Engineer: The target is the bacterial ribonuclease VapC: MTLLDTHVILWWQAVDDRLSARARREIERAERILISPVSLWEIVLLVDKGRVRLDRDIFVWTQDFLAGERVELAELTPTAAVAAGLLPGLGFVGDPADAMLYATARERGVPLISKDTRIRSFAAARRDLRAIW

The starting antibody Fv, numbered sequentially along each chain, is: VH: EVQLQESGPSLVKPSQTLSLTCSVTGDSIIKDGASWIRKFPGNKLEYMGYIYTRRRIHYHPSLKSRISITRDTSKNQYYLQLNSVTTEDTATYYCARDLFKYWGQGTSVTVSS VL: DIVLTQSPATLSVTPGDSVSLSCRASQSVIESLHWYQQKSHESPRLLIKYAFIRESGIPSRFSGSGSGTDFTLSINSVETEDFGMYFCQQSFSSTYTFGGGTKLEIK

Where does it sit?

Analyst: It covers the target loop around Arg53, Asp55, Arg56 and Asp57, the adjoining helix carrying Val60 and Asp64, and a patch at Val15 and Asp16. All structures and outcomes here come from a structural model, so they are plausible predictions that no experiment has confirmed.

Engineer: What does heavy-chain D32L with light-chain Y96M do?

Analyst: The pair is predicted to be harmless, and the start remains the incumbent. Leu32 only packs against target Arg53, where Asp32 forms a salt bridge, and Met96 loses the tyrosine's contact with target Val60. Heavy-chain Asp98 picks up a salt bridge to Arg53, which may compensate.

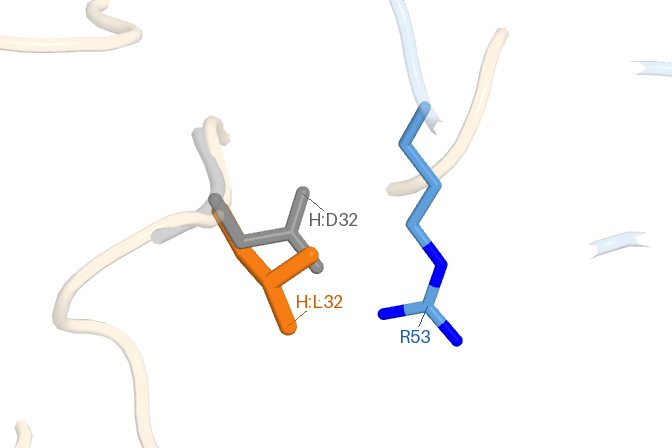
Heavy-chain D32L near target Arg53, with the old binder overlaid on the new pose, the old side chain gray, the new one orange and the target blue. These views use one predicted model apiece and draw its polar contacts as dashes; the description keeps to bonds found in a majority of the models.

Engineer: What about heavy-chain R54Q?

Analyst: It scores level with the incumbent and is not kept. Arg54, in CDR-H2, rests against target Val15, while glutamine finds no steady partner. That contact appears dispensable.

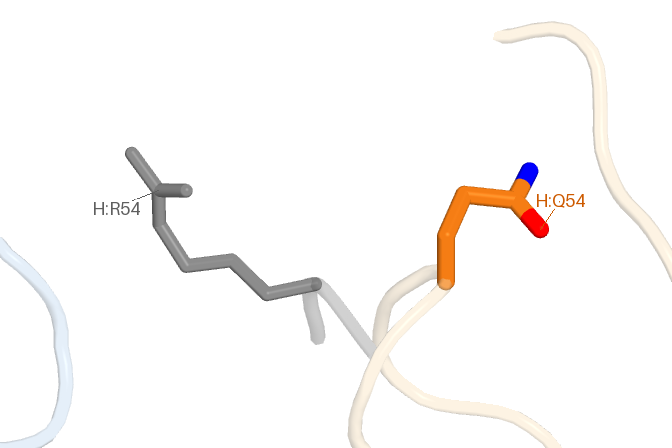
Heavy-chain R54Q, with the old binder overlaid on the new pose and no target residue close enough to draw.

Engineer: And heavy-chain G33T together with R54M?

Analyst: The calculation is indifferent, so the incumbent stays. Gly33 makes a backbone hydrogen bond to target Asp55, which threonine only grazes. Methionine preserves the packing on target Val15. Contacts with target Asp64 and Val60 also drop away, at no evident cost.

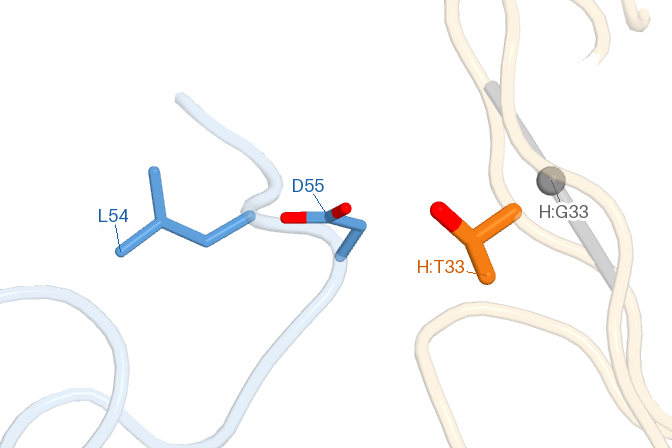
Heavy-chain G33T near target Leu54 and Asp55, with the old binder overlaid on the new pose.

Engineer: How does light-chain S91G fare?

Analyst: It is predicted to strengthen binding and becomes the incumbent. Ser91, in CDR-L3, hydrogen-bonds to target Asp57, whereas glycine hardly touches the target. However, light-chain His34 now bonds to Asp57, and light-chain Ser32 and Tyr50 pack against target Phe59. Removing the side chain probably lets these neighbors settle closer.

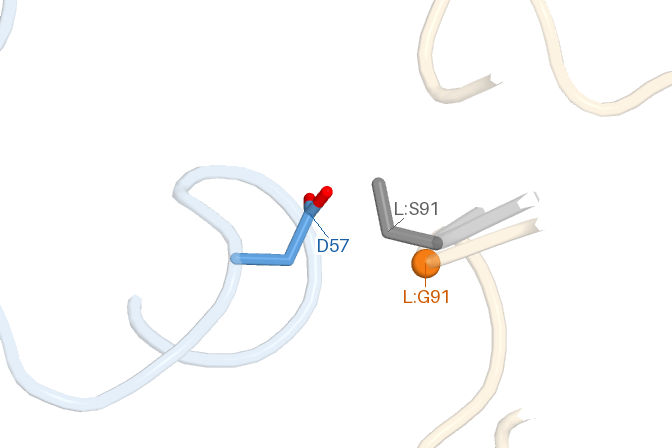
Light-chain S91G beside target Asp57.

Engineer: What happens with heavy-chain Y52V?

Analyst: It makes no real difference in silico and is set aside. Valine packs against target Asp55 and Arg56 just as tyrosine does, so the aromatic ring seems unnecessary.

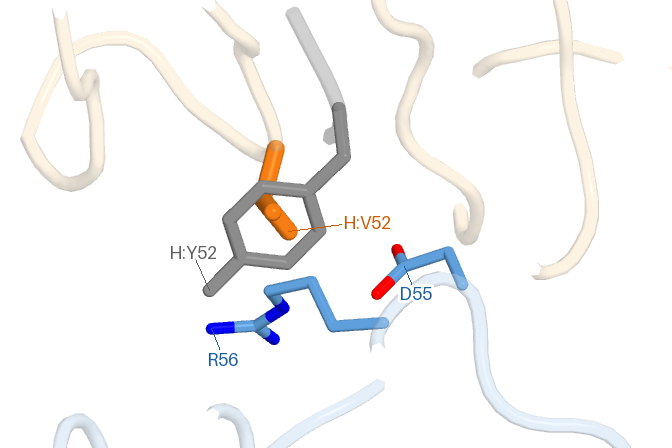
Heavy-chain Y52V beside target Asp55 and Arg56.

Engineer: And light-chain F92Y?

Analyst: This mutation is predicted to be harmless, and the incumbent holds. Either ring lies against target Phe59, and the backbone bond to target Gln63 persists. The added hydroxyl finds no partner on the target.

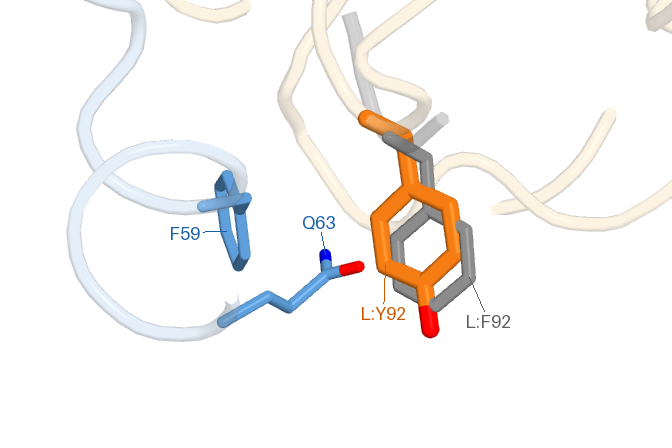
Light-chain F92Y beside target Phe59 and Gln63.

Engineer: What if heavy-chain Y52V comes with heavy-chain L99N?

Analyst: That design outperforms the incumbent in silico, and both mutations carry forward. Leu99, in CDR-H3, simply packs against target Arg56 and Asp57. Asn99 keeps the Arg56 contact, hydrogen-bonds to the backbone of Asp57 and makes a backbone-to-backbone bond with target Asp55. Val52 still touches Arg56. Since Y52V alone is neutral, asparagine probably supplies the gain, its amide suiting the loop's polar backbone.

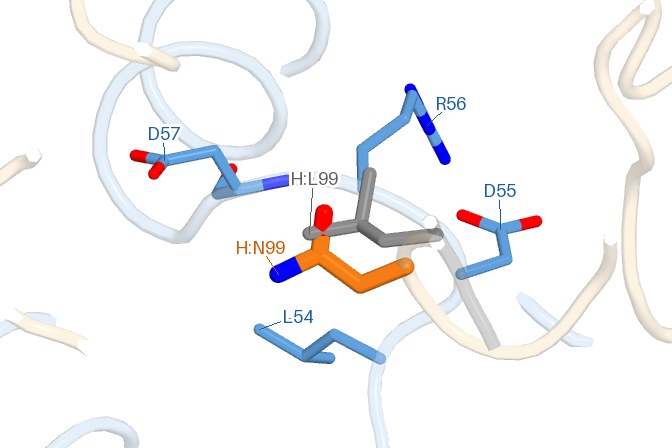
Heavy-chain L99N beside target Leu54, Asp55, Arg56 and Asp57.

Engineer: How about heavy-chain G33R with light-chain I30Y?

Analyst: The calculation strongly disfavors the pair, and it is dropped. Gly33's backbone bond to target Asp55 gives way to an arginine that packs on Asp55 and bonds to its backbone. Tyr30 contacts target Phe59, as isoleucine does. Elsewhere, heavy-chain Tyr50 loses target Val60, and heavy-chain Arg56 loses target Gln13. Both new side chains are larger, so crowding is plausible, but neither can be singled out.

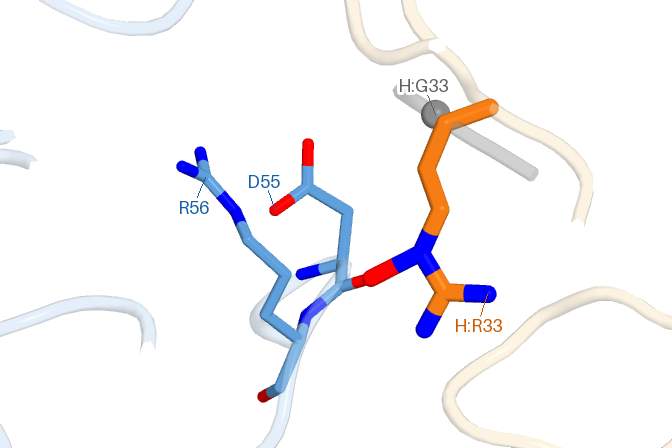
Heavy-chain G33R beside target Asp55 and Arg56.

Engineer: What comes of heavy-chain T53I with light-chain I30V?

Analyst: This design scores above the incumbent and replaces it. Thr53 has no steady contact, whereas Ile53 packs on target Ala14 and makes a backbone bond to target Asp55, as Gly33's bond there disappears. Next door, heavy-chain Arg54 gains a bond to the backbone of target Trp12 and packs on target Gln13. Val30 retains the contact with target Phe59. The new contacts cluster around Ile53, suggesting a useful hydrophobic anchor, though the two mutations are not tested apart.

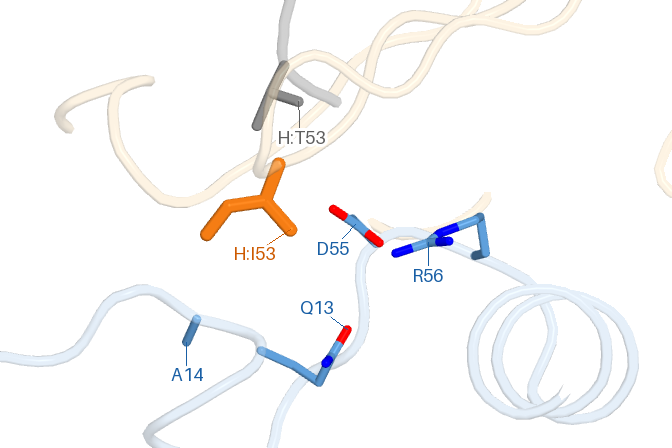
Heavy-chain T53I near target Gln13, Ala14, Asp55 and Arg56, with the old binder overlaid on the new pose.

Engineer: And heavy-chain R54Y from there?

Analyst: It is predicted to weaken binding, so arginine stays. Tyrosine packs on target Val15 but gives up the Trp12 backbone bond and the Gln13 contact. Glutamine and methionine are tolerated in the starting design, where Arg54 lacks those contacts, so arginine may matter only once it reaches this helix. The ring itself could also fit poorly.

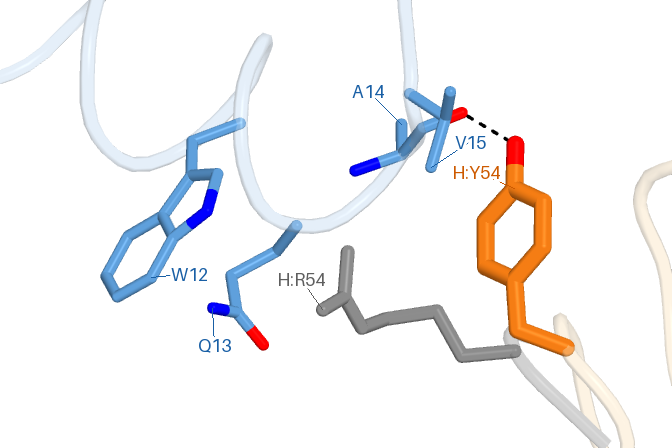
Heavy-chain R54Y beside target Trp12, Gln13, Ala14 and Val15.

Engineer: What does heavy-chain I53L with light-chain Y50R give?

Analyst: The design underperforms in silico and is not adopted. Leucine still touches target Ala14 but lacks isoleucine's backbone bond to target Asp55. Arg50 gains a salt bridge to target Asp48 and still packs on target Ile58, yet loses the tyrosine's bond to the Ile58 backbone and its packing on target Asp57. Light-chain Ser32 also lets go of Asp57. The salt bridge apparently cannot repay these losses, and either mutation may be responsible.

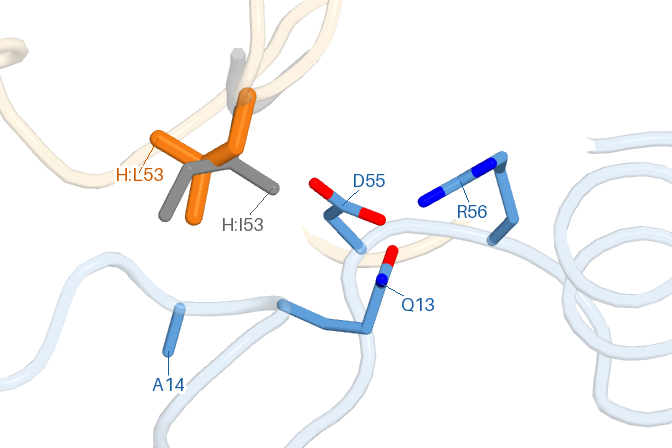
Heavy-chain I53L beside target Gln13, Ala14, Asp55 and Arg56.

Engineer: Does light-chain F92Y behave differently on the current incumbent?

Analyst: It again scores about even, and phenylalanine stays. The contacts with target Phe59 and Gln63 are unchanged. Heavy-chain Asp98 loses its salt bridge to target Arg53 without a clear penalty.

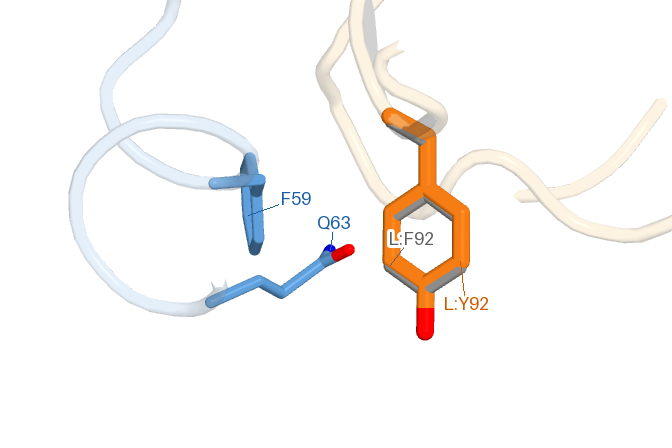
Light-chain F92Y beside target Phe59 and Gln63.

Engineer: What about light-chain S94A?

Analyst: The calculation neither favors nor disfavors it, leaving the incumbent in place. Both small residues pack on target Val60, a nonpolar side chain that has no use for serine's hydroxyl.

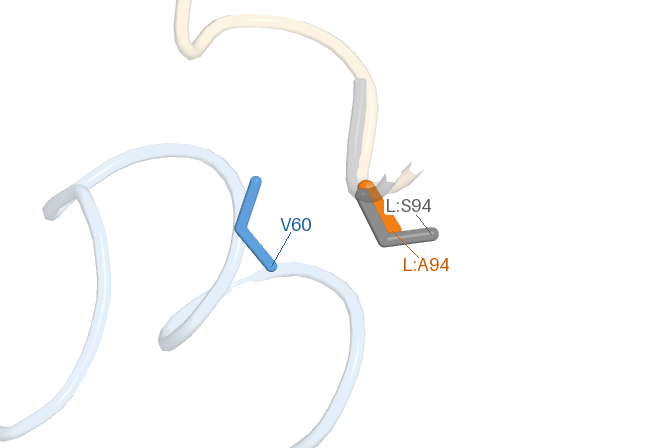
Light-chain S94A beside target Val60.

Engineer: And light-chain I53V?

Analyst: Predicted binding is essentially unchanged, and the mutation is not kept. This CDR-L2 isoleucine only brushes target Asp48, so little is lost when the shorter valine makes no steady contact.

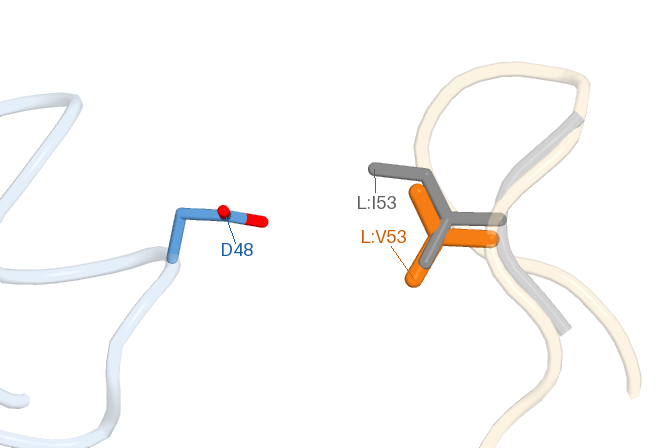
Light-chain I53V near target Asp48.

Engineer: Which design comes out best overall?

Analyst: The one with heavy-chain Y52V, T53I and L99N plus light-chain I30V and S91G. It scores far above the start, although its predicted interface is only moderately confident. Its sequence is: VH: EVQLQESGPSLVKPSQTLSLTCSVTGDSIIKDGASWIRKFPGNKLEYMGYIVIRRRIHYHPSLKSRISITRDTSKNQYYLQLNSVTTEDTATYYCARDNFKYWGQGTSVTVSS VL: DIVLTQSPATLSVTPGDSVSLSCRASQSVVESLHWYQQKSHESPRLLIKYAFIRESGIPSRFSGSGSGTDFTLSINSVETEDFGMYFCQQGFSSTYTFGGGTKLEIK

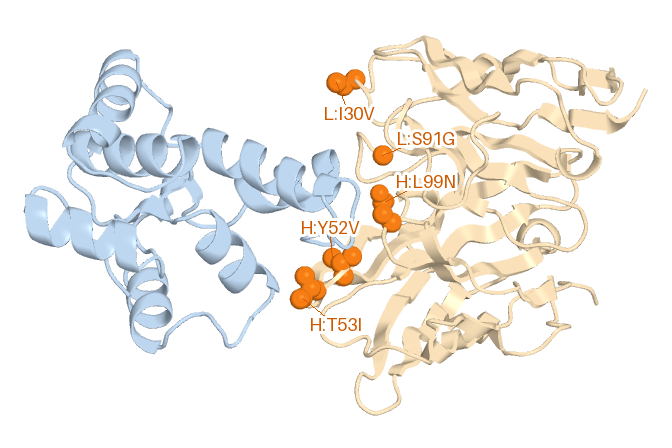
The whole final complex, with the target pale blue, the binder pale orange and the side chains that differ from the start as orange spheres.

Engineer: So what does this target want from a binder?

Analyst: The predictions favor hydrogen bonds to the target loop from Asp55 to Asp57, with packing on either side. On the heavy chain, that means a polar asparagine at 99, isoleucine at 53 against target Ala14, and arginine at 54 reaching the backbone of target Trp12. Valine suffices at 52, while Asp32 and Asp98 pair with target Arg53.

On the light chain, they favor glycine at 91, with Ser32 and His34 bonding to target Asp57 and Tyr50 to the backbone of target Ile58. Valine at 30 and either phenylalanine or tyrosine at 92 cover target Phe59, and serine or alanine at 94 suits target Val60.

They argue against combining bulky residues at heavy-chain 33 and light-chain 30, placing tyrosine at heavy-chain 54, and pairing heavy-chain Leu53 with light-chain Arg50, which gains a salt bridge but gives up hydrogen bonds at the center of the site.